# Design review of an antibody Fv against a Strigamia maritima MBD domain-containing protein

This site asks a binder to handle two kinds of chemistry side by side. A helix and the loop after it expose glutamates and asparagines, which need polar partners if they lose their water. Beside them, a helix tyrosine joins a valine and a leucine from a neighbouring strand in a small hydrophobic patch.

The target is an MBD domain-containing protein from Strigamia maritima, possibly just one domain of it: MRKKPTQPVSIPPFKPRSKVERAPVPGKSGWIREQVQHQSGATAGQWVVYFYPPGQQVKLRSRPEVRSYCENELNEPYVAADYD

The starting antibody Fv is: VH: EVQLQESGPSLVKPSQTLSLTCSVTGDSVTSNSWSWIRKFPGNKLEYMGYIRYNGNTKYHPSLKSRISITRDTSKNQYYLQLNSVTTEDTATYYCASLSGKVWGAGTTVTVSS VL: DIVLTQSPATLSVTPGDSVSLSCRASQSVSPFLHWYQQKSHESPRLLIKYASIRLSGIPSRFSGSGSGTDFTLSINSVETEDFGMYFCQQVLYSPKTFGGGTKLEIK

Predicted complex (target, then binder):
Amino acid sequence: MRKKPTQPVSIPPFKPRSKVERAPVPGKSGWIREQVQHQSGATAGQWVVYFYPPGQQVKLRSRPEVRSYCENELNEPYVAADYD
Amino acid sequence: EVQLQESGPSLVKPSQTLSLTCSVTGDSVTSNSWSWIRKFPGNKLEYMGYIRYNGNTKYHPSLKSRISITRDTSKNQYYLQLNSVTTEDTATYYCASLSGKVWGAGTTVTVSS
Amino acid sequence: DIVLTQSPATLSVTPGDSVSLSCRASQSVSPFLHWYQQKSHESPRLLIKYASIRLSGIPSRFSGSGSGTDFTLSINSVETEDFGMYFCQQVLYSPKTFGGGTKLEIK
């Protein structure tokens, strides 16, 4: 499923929106991969990746965080390739 | 409903081995990861280590030379063994699920001559 | 080891007061910080996981906030059953560590 990034609305005081792409993590039921492109500041144009685990609204921002969550909350092994 | 209950001696002499049992009901000991945590006099908590669902263990670095956490699936129990105890090992010992959602009631162990 | 420094060490309040308990980490653990309550003669009870997620069955007067190294447990209108010890715990880095605790006591 493909969702085109939306253009920012220019009406003040409206903040520019980040471009966001979300998709299920293949083979990991309930996991969502979110890719966000920064629209302003020193990192403008850079893409960052976040992960959301099943049933929780916890944003995981790095591989160590995903590993810790899998091992401590889900009682599951962490396989880095699952999150590529 | 998962329940945890510690059992073992309340008094151990210095240089001996402290052995504690955690009995697990309402879940299989192989379906979760389980930890040992202790609370010293003065309310200091220390995370001693855990045994994962697959049998692998992780120990606090300060204890790794004298700690062992094991399990017995037929009895649905897991165990703490702490070798060469001193009076500084006097504490209340808890078993708990790795997530921290379920705790045993705790057992107080005094190390004294 | 990640050091968690809790303040104040003791907090004396009257039921109905609103309070904030502080937990500071020696490096960022956000949001991998949990809050526990331990009443006299009871085992610890997990209140808040991942800095701000209240567990099912925990009264709404408890809330957690913070990020980076600085975390707060807030209790809006303390009830008599809330007195006891409160501990923070980080679970991002090994070994997992607890703060030194804050004692919440009746004034």

HC and LC mark the binder's heavy and light chains, and numbering is sequential along each chain rather than by an antibody scheme. Every structure and effect on binding described here comes from computation, not experiment.

At the start, LC Phe32 and LC Tyr50 cover the hydrophobic patch. LC Lys49 and HC Arg52 form salt bridges with target Glu73 and Glu71, respectively. LC Lys96 hydrogen-bonds to target Asn72, and HC Asn32 and HC Ser33 to target Asn75. Each design is made from, and compared with, the best so far, called the working design.

Design 1. LC Tyr50Phe/Val91Ile is predicted to be beneficial. LC Phe50 lies against target Val58, Tyr69 and Glu73 just as tyrosine does, so the hydroxyl appears dispensable. LC Ile91 keeps the backbone hydrogen bond to target Ser68, while the one to target Asn72 gives way to packing. Better nonpolar burial may explain the gain, but neither replacement can be credited alone. Both are carried forward.

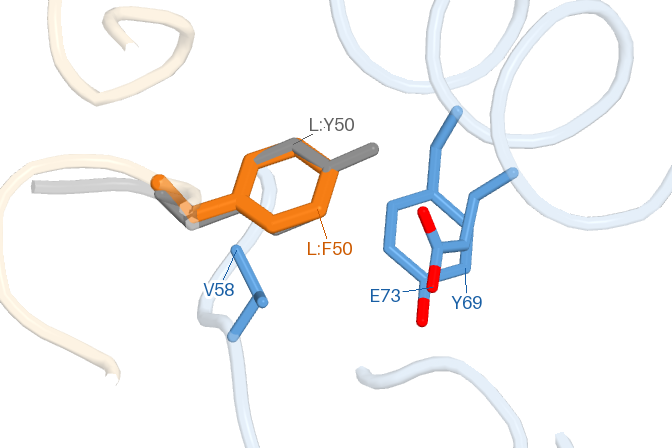
LC Tyr50Phe is shown with the old side chain in gray, the new one in orange, and target Val58, Tyr69 and Glu73 in blue. Throughout, dashed lines are the polar contacts of just the one model drawn; only those that persist from model to model count as bonds in the text.

Design 2. With HC Ser33Asn/LC Phe32Tyr, the modelled interface deteriorates sharply. In the working design, HC Ser33 hydrogen-bonds to target Asn75, and LC Phe32 nestles among target Leu60, Glu65, Ser68 and Tyr69. The variant cannot be placed reliably, so its contacts are unknown. Either larger side chain could crowd its surroundings, and neither is kept.

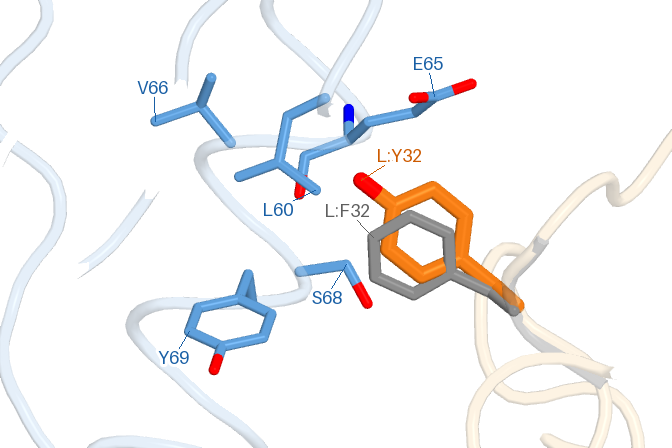
LC Phe32Tyr is overlaid on the earlier pose, with target Leu60, Glu65, Val66, Ser68 and Tyr69.

Design 3. LC Ser30Val is predicted to be neutral. Serine and valine alike only graze target Glu65 from CDR-L1, so exchanging a hydroxyl for a small hydrophobic branch seems to offer the target little. Serine stays.

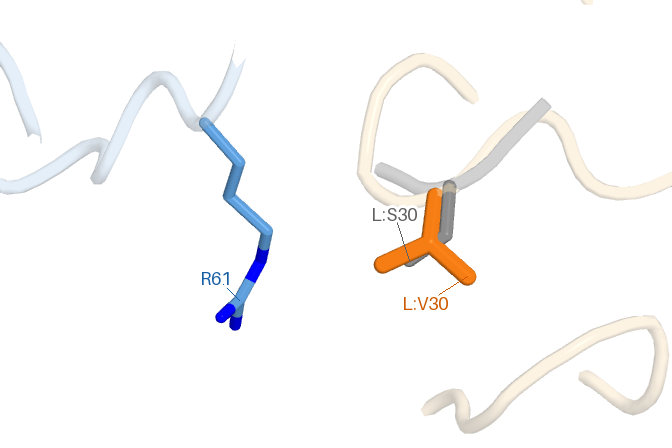
LC Ser30Val is shown with target Arg61.

Design 4. HC Arg52Tyr leaves the modelled interface essentially as good as before. This CDR-H2 residue still rests against target Glu71, with a hydrogen bond in place of the salt bridge. An uncharged donor can apparently serve this glutamate about as well as a cation does. The working design retains arginine.

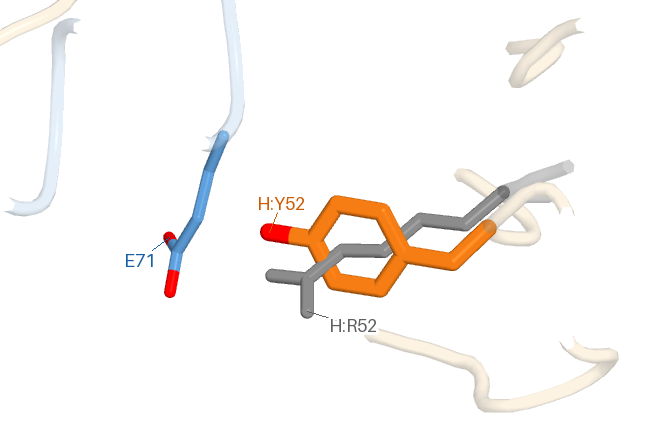
HC Arg52Tyr is shown beside target Glu71.

Design 5. HC Asn32Ser/LC Lys96Glu is predicted to be strongly deleterious. The original residues hydrogen-bond to target Asn75 and Asn72, respectively, and the variant yields no trustworthy pose. Reversing a CDR-L3 charge beside an acidic helix plausibly causes repulsion, although the shorter serine in CDR-H1 may also fail to reach its partner. The pair is dropped.

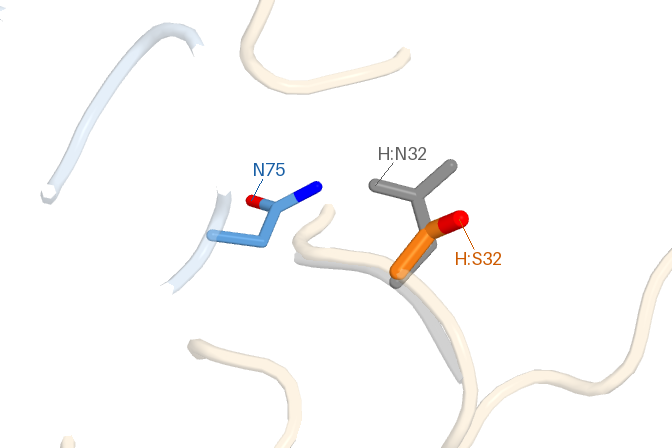
HC Asn32Ser is laid onto the earlier pose beside target Asn75.

Design 6. With LC Ser30Gly, the modelled interface improves greatly. Contact with target Glu65 is marginal before and after, so contacts do not explain the result. Since valine makes no real difference here, the gain may come from backbone conformations that glycine alone readily adopts, letting CDR-L1 settle more comfortably. This becomes the working design.

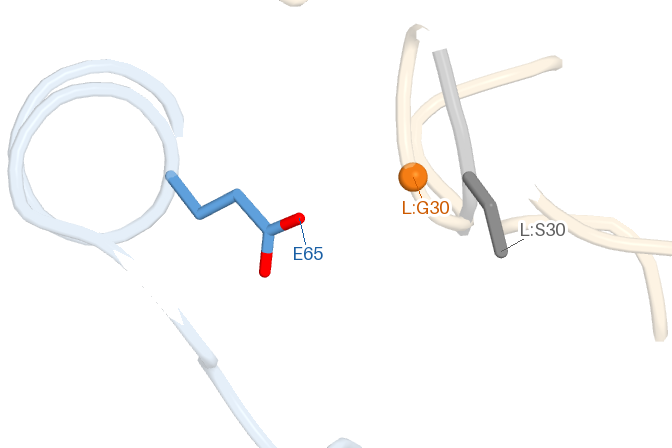
LC Ser30Gly is shown with target Glu65.

Design 7. The prediction for LC Phe32Asp/Lys96Gln is strongly deleterious. No dependable pose remains to compare with the ring's packing or the lysine's hydrogen bond to target Asn72. Aspartate would strip cover from target Leu60 and Tyr69 and bring a carboxylate near target Glu65, while glutamine removes a positive charge. Either could contribute, and both are discarded.

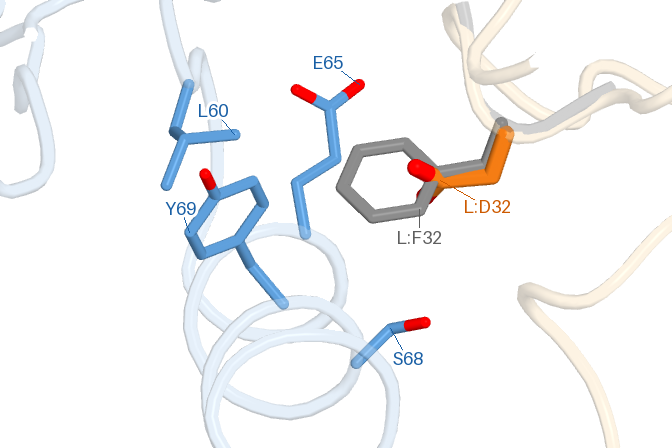
LC Phe32Asp is superimposed on the earlier pose among target Leu60, Glu65, Ser68 and Tyr69.

Design 8. LC Phe32Tyr/Ile53Phe makes the modelled interface deteriorate severely. LC Ile53, in CDR-L2, ordinarily lies against target Gln57, but the variant's placement is too uncertain to assign contacts. The tyrosine shared with design 2 suggests that the space around LC Phe32 cannot take a hydroxyl, though each case includes a second replacement. The working design stands.

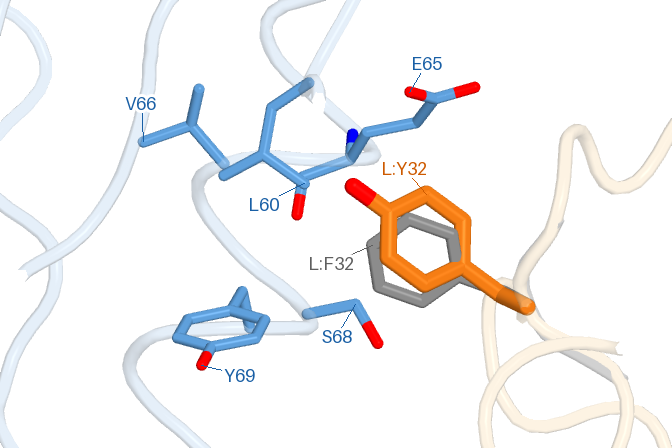
LC Phe32Tyr is set onto the earlier pose alongside target Leu60, Glu65, Val66, Ser68 and Tyr69.

Design 9. LC Pro31Ser is predicted to be deleterious. Proline lightly brushes target Val58 and Glu65, whereas serine keeps only the latter contact. New packing between HC Tyr53 and target Pro77 does not compensate. Proline may both shape CDR-L1 and give the hydrophobic patch a nonpolar edge, and it is retained.

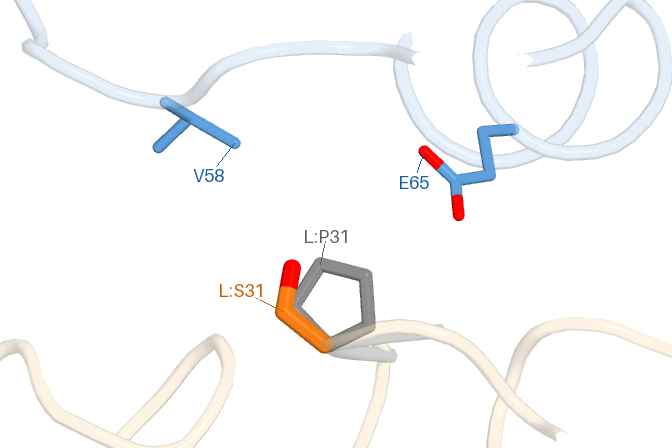
LC Pro31Ser is shown with target Val58 and Glu65.

Design 10. With HC Ser33Asn alone, the modelled interface deteriorates. Serine's hydrogen bond to target Asn75 is exchanged for one to the backbone of target Glu71. Nearby, HC Ser31 and HC Tyr50 gain hydrogen bonds to target Asn75 and Glu71, respectively, but HC Asn32 loses its bond to the former and HC Arg52 its salt bridge with the latter. The longer amide seems to push the polar network into a less favorable arrangement, so serine stays.

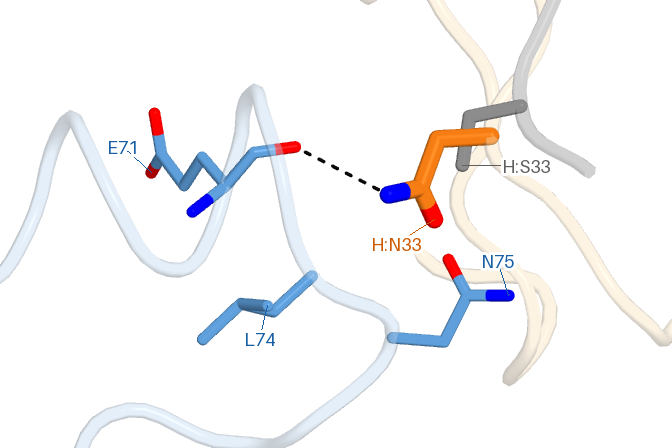
HC Ser33Asn is shown with target Glu71, Leu74 and Asn75.

Design 11. HC Ser99Thr/LC Ile53Asn is predicted to be beneficial. Where isoleucine merely leans on target Gln57, LC Asn53 hydrogen-bonds to both its backbone and its side chain. HC Thr99, in CDR-H3, keeps a faint contact with target Asn72 and adds another with target Glu73, while LC Ile91 stops packing against target Asn72. The new amide pairing is the likelier cause, but it is not tested separately. Both replacements join the working design.

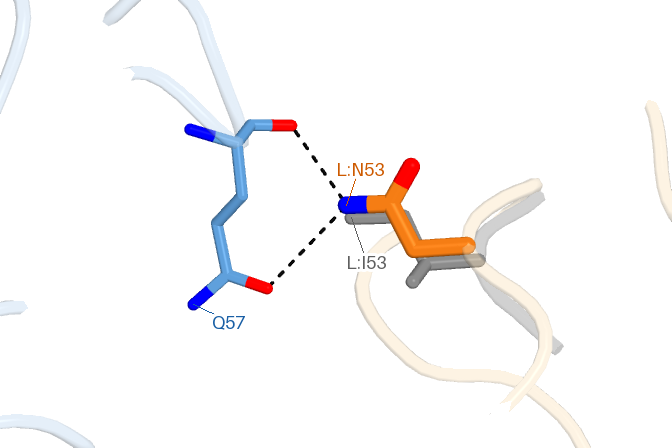
LC Ile53Asn is shown beside target Gln57.

Design 12. Under HC Arg52Asn/LC Pro31Tyr, the modelled interface deteriorates markedly. Arginine's packing against target Glu71 disappears, and HC Asn52 finds no consistent partner. LC Tyr31 meets target Arg61 instead of proline's partner, target Val58. The pose shifts, taking LC Phe50 off target Val58 and breaking the bond from LC Asn53 to the backbone of target Gln57. The bulky ring may displace the binder, the shortened HC residue may release it, or both. Neither is kept.

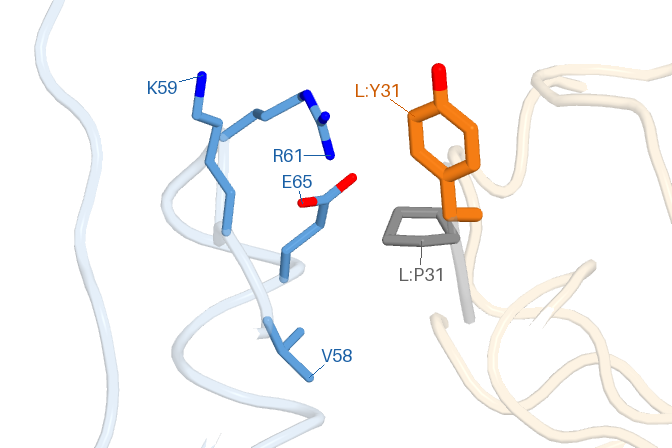
LC Pro31Tyr is shown with target Val58, Lys59, Arg61 and Glu65.

Design 13. LC Phe32Leu/Lys49Tyr is predicted to be highly deleterious. Leucine reaches only target Glu65, giving up target Leu60, Ser68 and Tyr69. At the framework position, tyrosine lies against target Gln56 and the salt bridge to target Glu73 is gone. New hydrogen bonds from HC Tyr53 to the backbone of target Asn75 and from LC Ser67 to target Arg61 apparently cannot offset these losses. The pair is set aside.

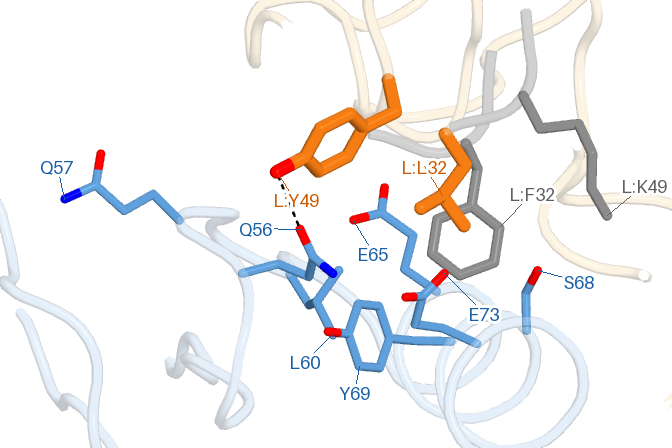
LC Phe32Leu/Lys49Tyr is shown with target Gln56, Gln57, Leu60, Glu65, Ser68, Tyr69 and Glu73.

Design 14. With LC Tyr93Val, the modelled interface improves. The CDR-L3 tyrosine sits against target Pro64, whereas valine has no persistent target contact, and LC Leu92 also leaves that proline. These lost contacts do not explain the gain, though shedding a bulky ring might ease the fit elsewhere. Valine is carried forward.

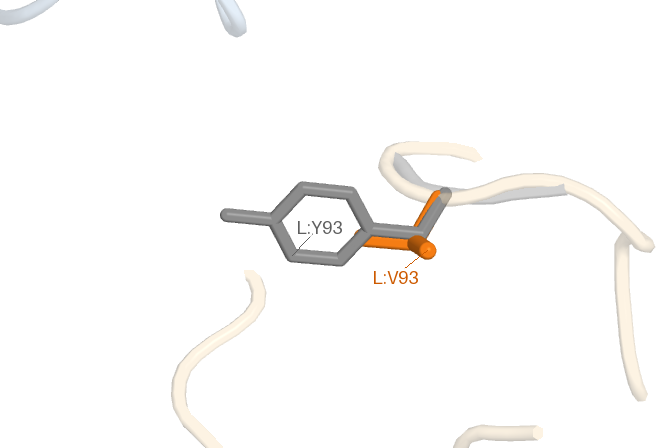
LC Tyr93Val is shown with the old binder laid onto the new pose and no target residue near enough to draw.

Design 15. LC Leu92Thr is predicted to be strongly deleterious. Leucine lies along target Glu65, while threonine only skims target Ser68. The heavy chain gains contacts with target Glu73, Asn75 and Glu76, without making up the difference. Leucine's longer nonpolar side chain probably covers the glutamate's methylene groups in a way threonine cannot, and it stays.

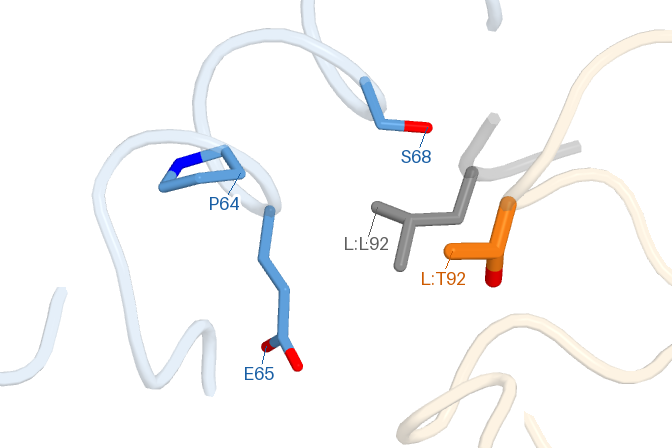
LC Leu92Thr is shown with target Pro64, Glu65 and Ser68.

The best overall is design 14, which carries HC Ser99Thr and LC Ser30Gly/Tyr50Phe/Ile53Asn/Val91Ile/Tyr93Val. Its interface is modelled with confidence and predicted to be far better than the starting one.

Its sequence is: VH: EVQLQESGPSLVKPSQTLSLTCSVTGDSVTSNSWSWIRKFPGNKLEYMGYIRYNGNTKYHPSLKSRISITRDTSKNQYYLQLNSVTTEDTATYYCASLTGKVWGAGTTVTVSS VL: DIVLTQSPATLSVTPGDSVSLSCRASQSVGPFLHWYQQKSHESPRLLIKFASNRLSGIPSRFSGSGSGTDFTLSINSVETEDFGMYFCQQILVSPKTFGGGTKLEIK

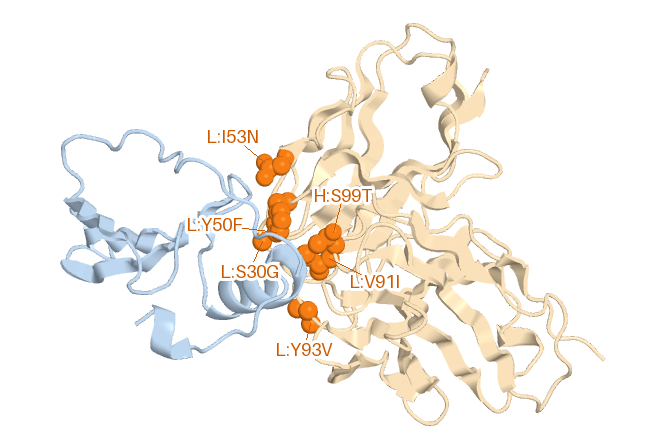
The whole final complex is shown with the target in pale blue, the binder in pale orange, and side chains that differ from the start as orange spheres.

At the hydrophobic patch, the predictions favor phenylalanine at LC 32 and LC 50, covering target Val58, Leu60 and Tyr69, flanked by LC Pro31 and by LC Leu92 against target Glu65. Every design that replaces LC Phe32 fares far worse, although none changes it alone. At the edges, glycine is favored at LC 30 and valine over tyrosine at LC 93, despite little or no target contact.

For the polar surface, the favored arrangement has lysines at LC 49 and LC 96 facing target Glu73 and Asn72, an amide at LC 53 for target Gln56 and Gln57, and the LC 91 backbone bonded to target Ser68 and Asn72. Target Asn75 takes a small hydroxyl from HC Ser33 and packing from HC Tyr53 and HC Leu98, while target Glu71 accepts arginine or tyrosine at HC 52. The predictions argue against serine at LC 31, threonine at LC 92 and asparagine at HC 33. On the weaker evidence of paired replacements, they also disfavor new carboxylates facing the acidic helix and added bulk at LC 31 or LC 32.